# Reading a nanobody interface on a bacterial nucleotidyl transferase domain

Our starting design is a nanobody (VHH) modelled against a bacterial polymerase nucleotidyl transferase domain-containing protein. None of these binders has been made or assayed; structures and binding effects alike are computed.

Target: MRKKSRAEPVTLEKESVKNLLRTLMPELRRIYRVRSLALFGSVVRGEARARSDIDLLVEFEDADFPVSLLEFISLRNFLSDKLGRRVDLVEKQTLRPTLRERILREAESI

Starting binder: QVQLVESGGGLVQAGGSLRLSCAASGFTDPILNVRWYRQAPGKEREWVAAIDLIEDKTYYADSVKGRFTISRDNAKNTVYLQMNSLKPEDTAVYYCNVVTLTSDGYPDDYWGQGTQVTVSA

The predicted pose of the binder on its target:
């Protein structure tokens, strides 16, 4: 049963976050056209604090059907509500080259 | 209760035209986009065309660009797929997929049962 409000905060530990995200992946693929999702940042590095964002790297299906700004914001809010934590959602193709290299070195696929 | 009724499929010779309809009723949440998918025997379902009803933009898979046109009639709450210059490779069951956004910001999707399109050589 889908909740109407934000869920209890997930533990800021990478395997806990990844496990919850795995349960969401079928819906993300079907509705939001997500090809892949990866965790990066402080949670992956084991440096997360109580107020840390969950940093997610997303790649959408390589189709001629782009995700709109409204859909992107909806996806970010959906993930934040399901994780009970603030989500920083970043699209892989929009990253600047130097930042992309750093993120990709540490990113862990869902 | 939400209903999606697809229609307009049939048998047509190569080079012919068909217009598919996806009539939506009973929706209480706003519709974000409507998509057409197709599935040929022994193949995976593939995306064909979409219309974003918020930004009023249309999108097409490369295989159908220039031949297919998606449009809407808001008065009838219906989306159409005009299929011109049909090829035998277009033979498939065509599905309408509707995505809504609930008041809580969660999306939902709905699928029709499909309509058969058969294009003979």
């Amino acid at each position: 049963m889908r909740k109407k409000s934000r869920a209890e905060p997930v533990t800021l530990e990478k395997e806990s976050v990844k496990n919850l995200l795995r349960t969401l992946m079928p819906e993300l693929r079907r509705i939001y056209r997500v090809r892949s999702l990866a965790l990066f940042g402080s949670v992956v590095r084991g440096e997360a604090r109580a107020r840390s964002d969950i940093d997610l790297l997303v790649e959408f299906e390589d189709a001629d059907f782009p995700v709109s700004l409204l859909e992107f914001i909806s996806l970010r809010n959906f993930l934040s509500d399901k994780l009970g934590r603030r989500v920083d959602l970043v699209e892989k193709q929009t990253l600047r080259p130097t930042l992309r290299e750093r993120i990709l070195r540490e990113a862990e696929s869902i | 209760q939400v209903q999606l009724v697809e229609s307009g499929g049939g048998l047509v010779q190569a080079g012919g035209s068909l217009r598919l309809s996806c009539a939506a009723s009973g929706f209480t949440d706003p519709i974000l986009n409507v998509r057409w998918y197709r599935q040929a025997p022994g193949k995976e379902r593939e995306w064909v065309a979409a219309i974003d009803l918020i930004e009023d933009k249309t999108y097409y898979a490369d295989s159908v660009k220039g031949r297919f046109t998606i449009s809407r009639d808001n008065a009838k709450n219906t989306v159409y797929l005009q299929m011109n210059s049909l090829k035998p490779e277009d033979t498939a069951v065509y599905y309408c997929n509707v995505v809504t956004l609930t008041s809580d910001g969660y999306p939902d999707d709905y699928w029709g049962q499909g309509t058969q399109v058969t294009v003979s050589a």

Numbering runs sequentially along each chain rather than following an antibody scheme.

The binder's W47 (framework), A50 and Y59 (CDR2) gather around target loop residue F65. From CDR1, R35 hydrogen-bonds to the backbone of target R30 and I31, and N33 to target E71. CDR3 lies against helical residues: P107 on target I31 and Y32, Y106 on target F78 and D81, and D109 in a salt bridge with target R30.

Each mutant carries replacements in the binder and is compared with the working design, the best so far.

## 1. Y59E/D109Y

In the Y59E/D109Y mutant, the predicted hold on the target is much weaker. Binder Y59 normally rests on target D64, F65 and P66, so glutamate would exchange an aromatic surface for a negative charge near an aspartate. Tyrosine at 109 cannot keep the salt bridge to target R30. Both are plausible costs, but no reliable bound arrangement emerges to confirm either.

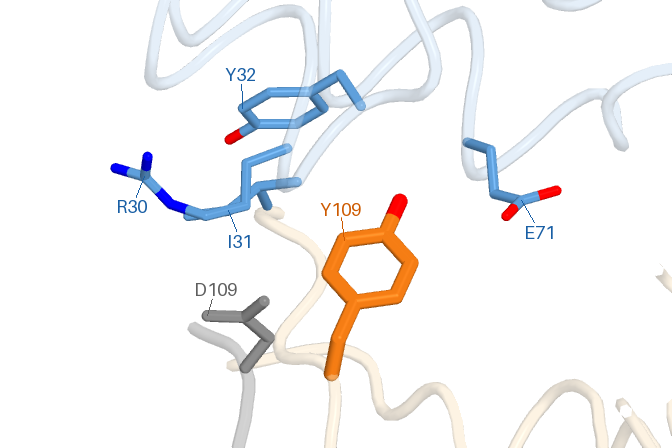
D109Y near target R30, I31, Y32 and E71, with the old side chain gray, the new one orange and target residues blue. Each close-up shows one of several predicted models, with close polar atoms joined by dashes; a bond that most other predictions lack is treated as absent in the text.

## 2. R35I/G105Q

The computed consequence of R35I/G105Q for complex formation is a large loss. Isoleucine cannot supply arginine's hydrogen bonds to the backbone of target R30 and I31. Binder G105 bonds to target S74 through its own backbone, and a side chain might crowd that approach. The model finds no convincing placement, so these remain inferences.

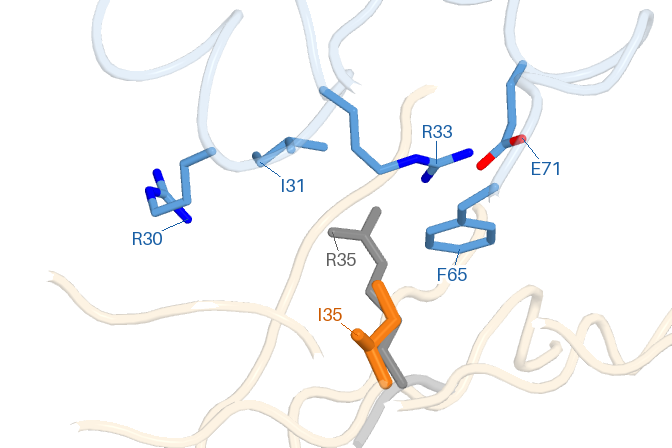
R35I with target R30, I31, R33, F65 and E71.

## 3. P107V/D109R

P107V/D109R leaves the modelled hold looser than the working design's. Valine gives up target I31, keeps Y32, and gains E71 and a backbone hydrogen bond to S74. Arginine at 109 trades the bridge to target R30 for one to E71 and bonds to the I31 backbone. Meanwhile, binder R35 loses its backbone partners and pairs with target D62. The new contacts apparently fail to repay this rearrangement.

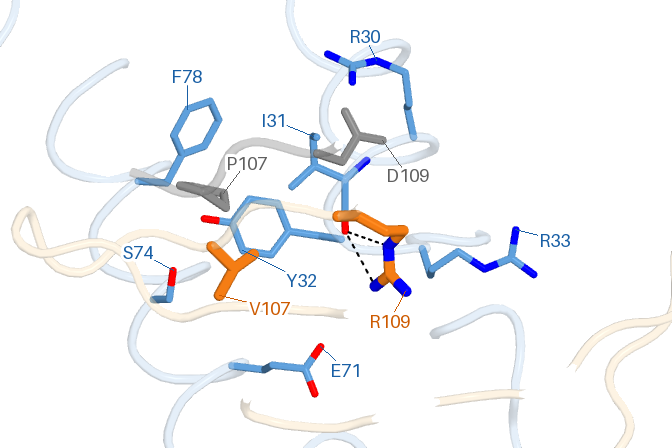
P107V/D109R among target R30, I31, Y32, R33, E71 and S74.

## 4. R35N/A50I

Against the working design, R35N/A50I loses heavily on predicted affinity. Asparagine can donate hydrogen bonds but probably lacks arginine's reach to the target backbone. Binder A50 already touches target F65, so isoleucine may not fit. With the bound geometry uncertain, we cannot separate these explanations.

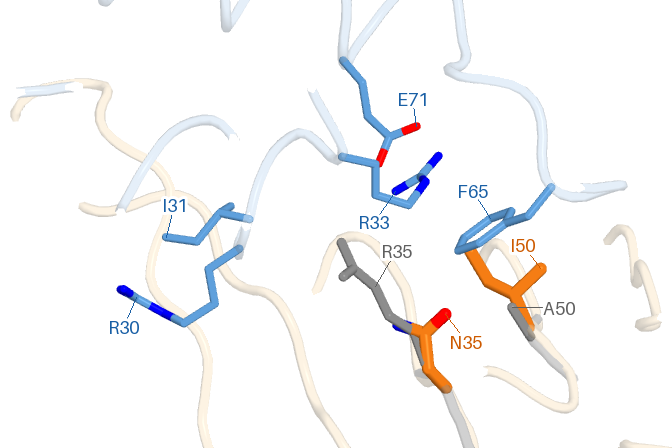
R35N/A50I laid onto the earlier design's pose, beside target R30, I31, R33, F65 and E71.

## 5. Y59G/Y106H

Our calculations indicate that Y59G/Y106H disfavors complex formation. Glycine only grazes target D64 and F65 and loses P66, while binder R35 also leaves F65. Histidine at 106 retains target F78 and D81 and adds a hydrogen bond to the latter. Removing the ring at 59 therefore looks the likelier cost.

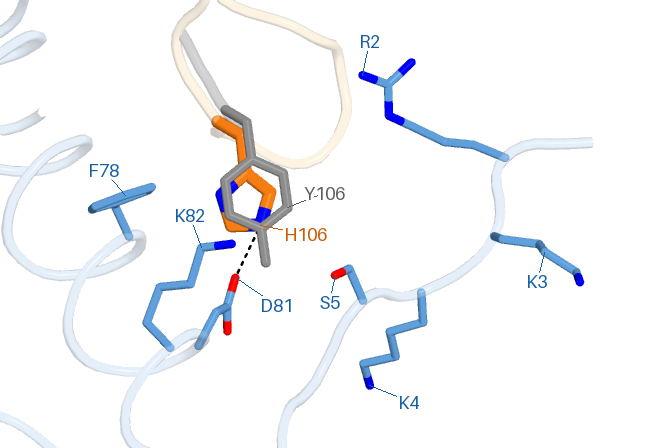
Y106H near target K4, F78 and D81.

## 6. N33L/D104G

Incorporating N33L/D104G is expected to reduce affinity sharply. Leucine cannot reproduce asparagine's hydrogen bond to target E71. Glycine removes the side chain lying against target K4 and may make CDR3 more flexible. No dependable complex is obtained, leaving the cause open.

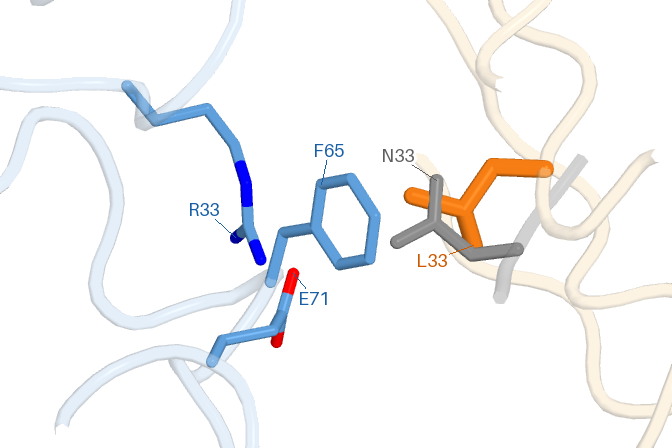
N33L beside target R33, F65 and E71.

## 7. S103P/Y106L

With S103P/Y106L, the predicted hold is stronger. Neither serine nor proline at 103 touches the target consistently. Leucine at 106 keeps target D81 but leaves F78, which binder P107 picks up, and binder L32 gains target E71. Proline restricts backbone motion and may help shape CDR3, though the contacts do not settle the source of the gain. This mutant becomes the working design.

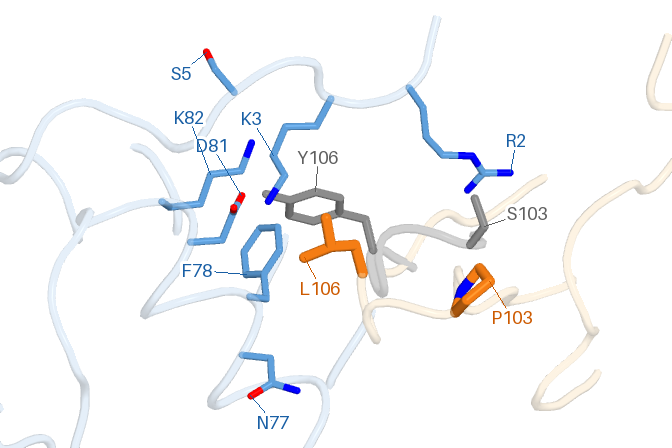
S103P/Y106L near target N77, F78 and D81.

## 8. T102I/D109S

For T102I/D109S, the computed result is a large loss in complex formation. Position 102, previously without a stable partner, now just brushes target R2. Serine at 109 keeps target I31 but loses both packing and charge pairing with R30. That is the visible cost, although it may not explain so large a drop.

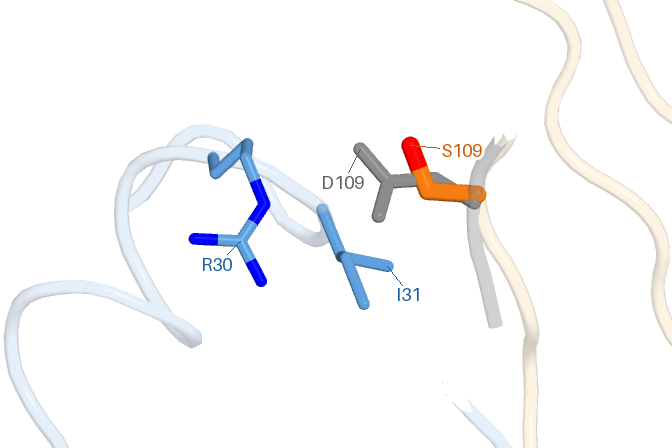
D109S beside target R30 and I31.

## 9. D104Q/L106H

D104Q/L106H leaves the modelled hold about as it was. Binder D104 only skims target N77 in this design, and glutamine finds no lasting partner. Histidine at 106 adds contact with target S5 and a hydrogen bond to D81. Polar groups must shed water to pair, which may explain the lack of net benefit. The working design stays.

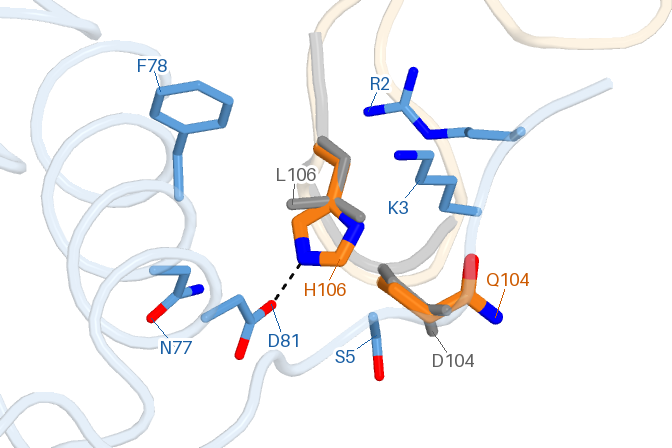
D104Q/L106H near target S5, N77 and D81.

## 10. R35V/E55S

R35V/E55S falls far behind the working design on predicted affinity, and yields no trustworthy pose. Binder E55 has only a marginal contact with target S68. Valine at 35, however, can neither bond to the target backbone nor match arginine's reach. Isoleucine, asparagine and valine have now all accompanied large losses here, which implicates the missing arginine, though each had a partner replacement.

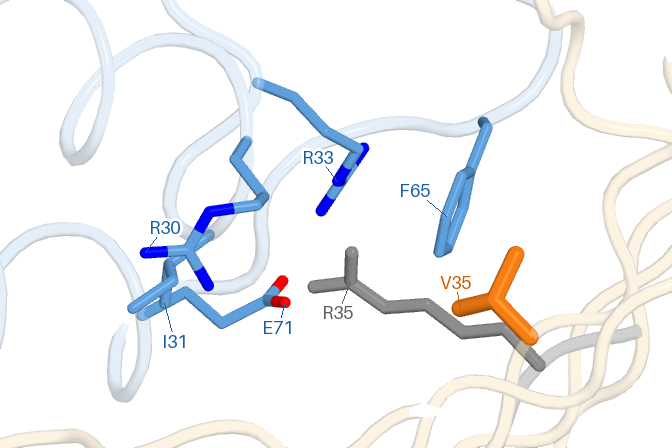
R35V with target R30, I31, R33, F65 and E71.

## 11. D104T/P107L

The calculations indicate that D104T/P107L favors complex formation. Threonine packs against target K4. Leucine keeps target I31 and Y32, trades F78 for E71 and S74, and makes backbone hydrogen bonds to Y32 and S74. Unlike proline, it has a backbone NH to donate, and its flexible side chain may fit better between the helices. Some contacts lapse, including binder R35's bond to target R30 and binder L106's packing on target D81. Both replacements are carried forward.

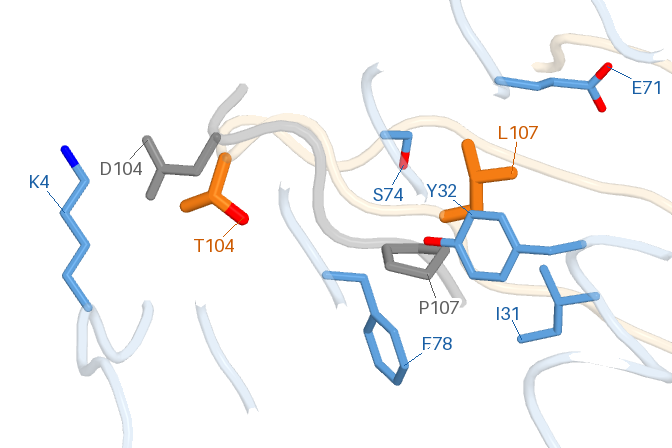
D104T/P107L among target K4, I31, Y32, E71 and S74.

## 12. T104G/L107Y

Introducing T104G/L107Y is expected to lower affinity greatly. Glycine loses target K4. Tyrosine touches the same residues as leucine but drops the bond to target S74. Elsewhere, target E71 loses its hydrogen bond with binder N33 and a salt bridge it has with binder R35. The larger ring may disturb this polar cluster, and added contacts with target R30 do not compensate.

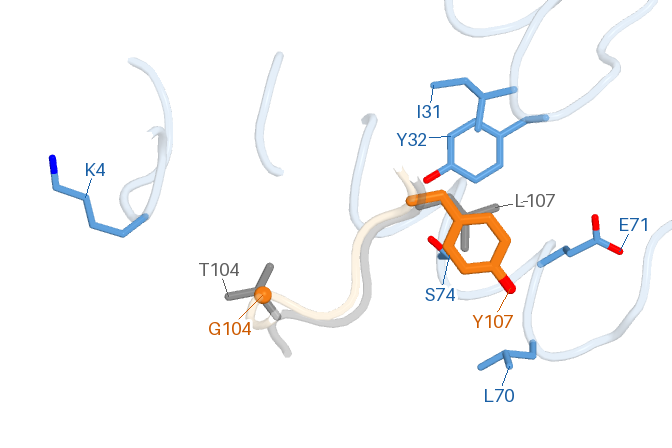
T104G/L107Y among target K4, I31, Y32, E71 and S74.

## 13. T102L/L106Y

In the T102L/L106Y mutant, the binder's predicted grip is stronger. Leucine gives position 102 a nonpolar partner, target M1. At 106, leucine had settled against target N77 and F78; the restored tyrosine spans M1, K4, F78 and D81 and hydrogen-bonds to D81. Together they plausibly secure the target's N-terminal segment against CDR3. This becomes the working design.

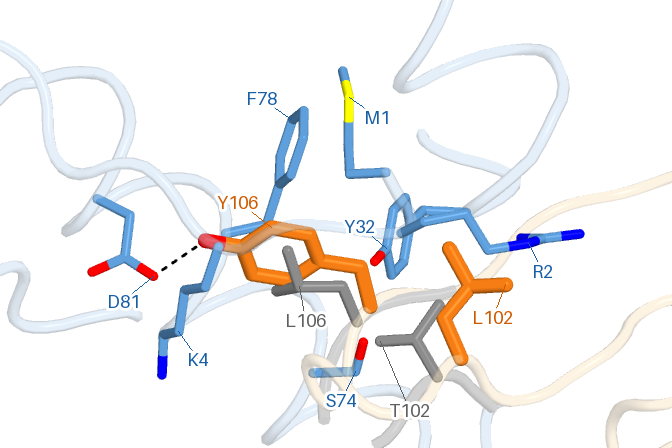
T102L/L106Y near target M1, K4, F78 and D81.

## 14. L101R/D109S

L101R/D109S makes essentially no computed difference to complex formation. Arginine still packs on target L70, presumably through its aliphatic stem. Serine again gives up target R30, while binder N33 gains target F65. Compare mutant 8: the R30 salt bridge appears dispensable in this setting, or its loss is offset. Neither replacement is kept.

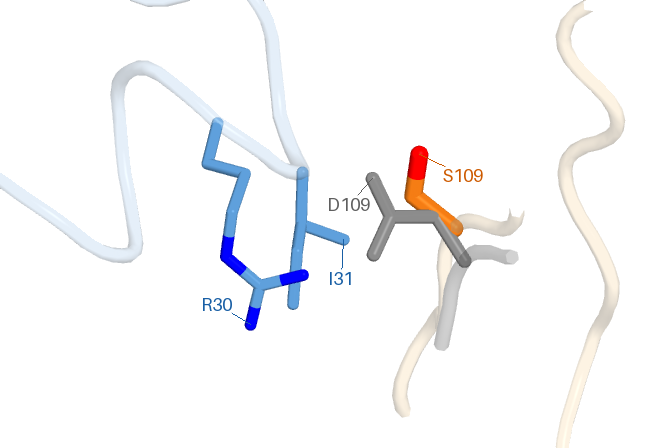
D109S with target R30 and I31.

## 15. L102W/L107Y

L102W/L107Y leaves the modelled hold much looser. Tryptophan loses target M1 and scarcely reaches K4, and binder D29 loses a salt bridge to target R2. Tyrosine preserves the local contacts at 107, yet binder N33 and R35 again lose their bonds to target E71. This echo of mutant 12 suggests that the ring disrupts its neighbours.

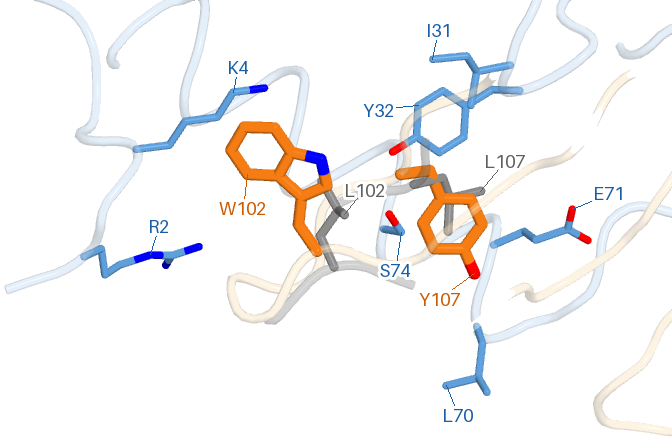
L102W/L107Y among target K4, I31, Y32, E71 and S74.

## 16. A50S/D109Y

Against the working design, A50S/D109Y loses badly on predicted affinity. Serine still touches target F65, though it offers that ring a more polar surface. Tyrosine packs on target R30 and I31 without the salt bridge. Binder D29, L101 and L102 also lose target R2, L70 and M1, respectively, hinting at a wider shift.

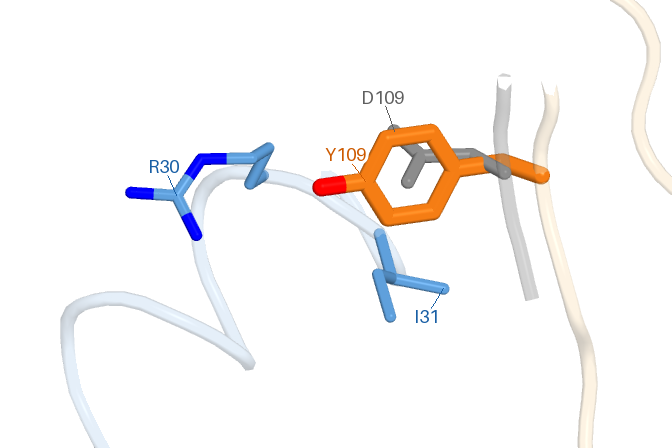
D109Y beside target R30 and I31.

## 17. L32F/Y106H

Our calculations find L32F/Y106H roughly neutral toward complex formation. Phenylalanine turns a glancing contact with target L70 into packing on L70 and E71. Histidine keeps target F78 and the D81 hydrogen bond but loses M1 and K4. Binder D29, N33 and L102 also lose their partners. Gains and losses may cancel, and the working design stays.

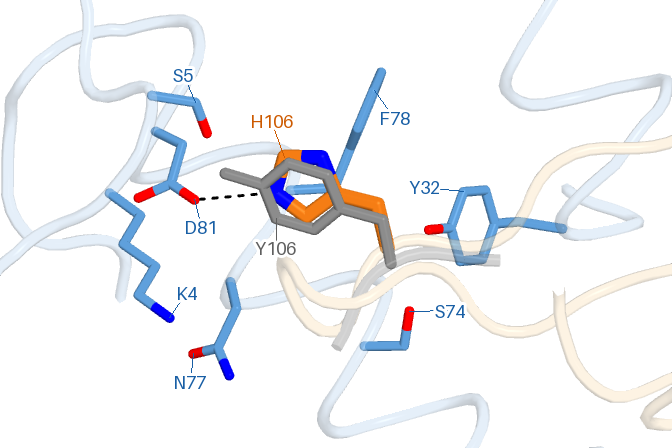
Y106H near target K4, F78 and D81.

## What this target wants from a binder

The best design is mutant 13, predicted to bind far better than the start. It carries T102L/S103P/D104T/P107L, with position 106 back at tyrosine.

Final binder: QVQLVESGGGLVQAGGSLRLSCAASGFTDPILNVRWYRQAPGKEREWVAAIDLIEDKTYYADSVKGRFTISRDNAKNTVYLQMNSLKPEDTAVYYCNVVTLLPTGYLDDYWGQGTQVTVSA

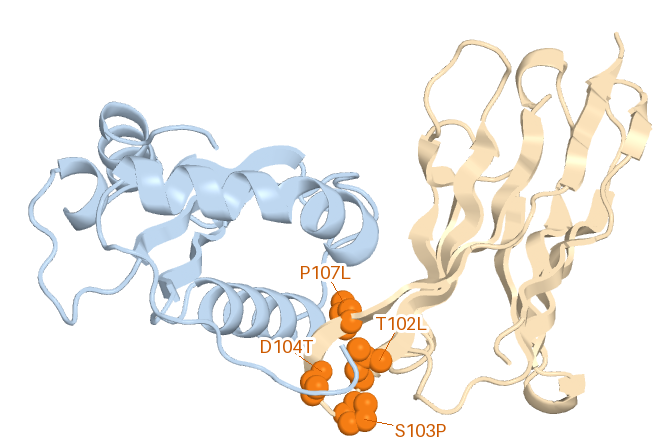
The final complex, with the target pale blue, the binder pale orange and side chains that differ from the start as orange spheres.

The predictions favor keeping the binder's original core: long, positive R35 reaching the target's I31 backbone and E71, polar N33 beside E71, and aromatic W47 and Y59 with small A50 around target F65.

In CDR3, they favor leucine at 107 against target I31 and Y32, proline at 103, and L102 and T104 along the target's N-terminal segment. G105 maintains a backbone bond to target S74. Position 106 suits a ring that can pack on target F78 and hydrogen-bond to D81, with tyrosine preserving more N-terminal contact than histidine. Aspartate remains the safest choice at 109, opposite target R30, although serine is tolerated in one setting.

The predictions argue against shortening binder R35, removing the ring at 59, placing glycine at 104, or putting bulky aromatics at 102, 107 or 109. Because every mutant changes a pair of positions, these preferences are inferences, firmest where the same pattern recurs.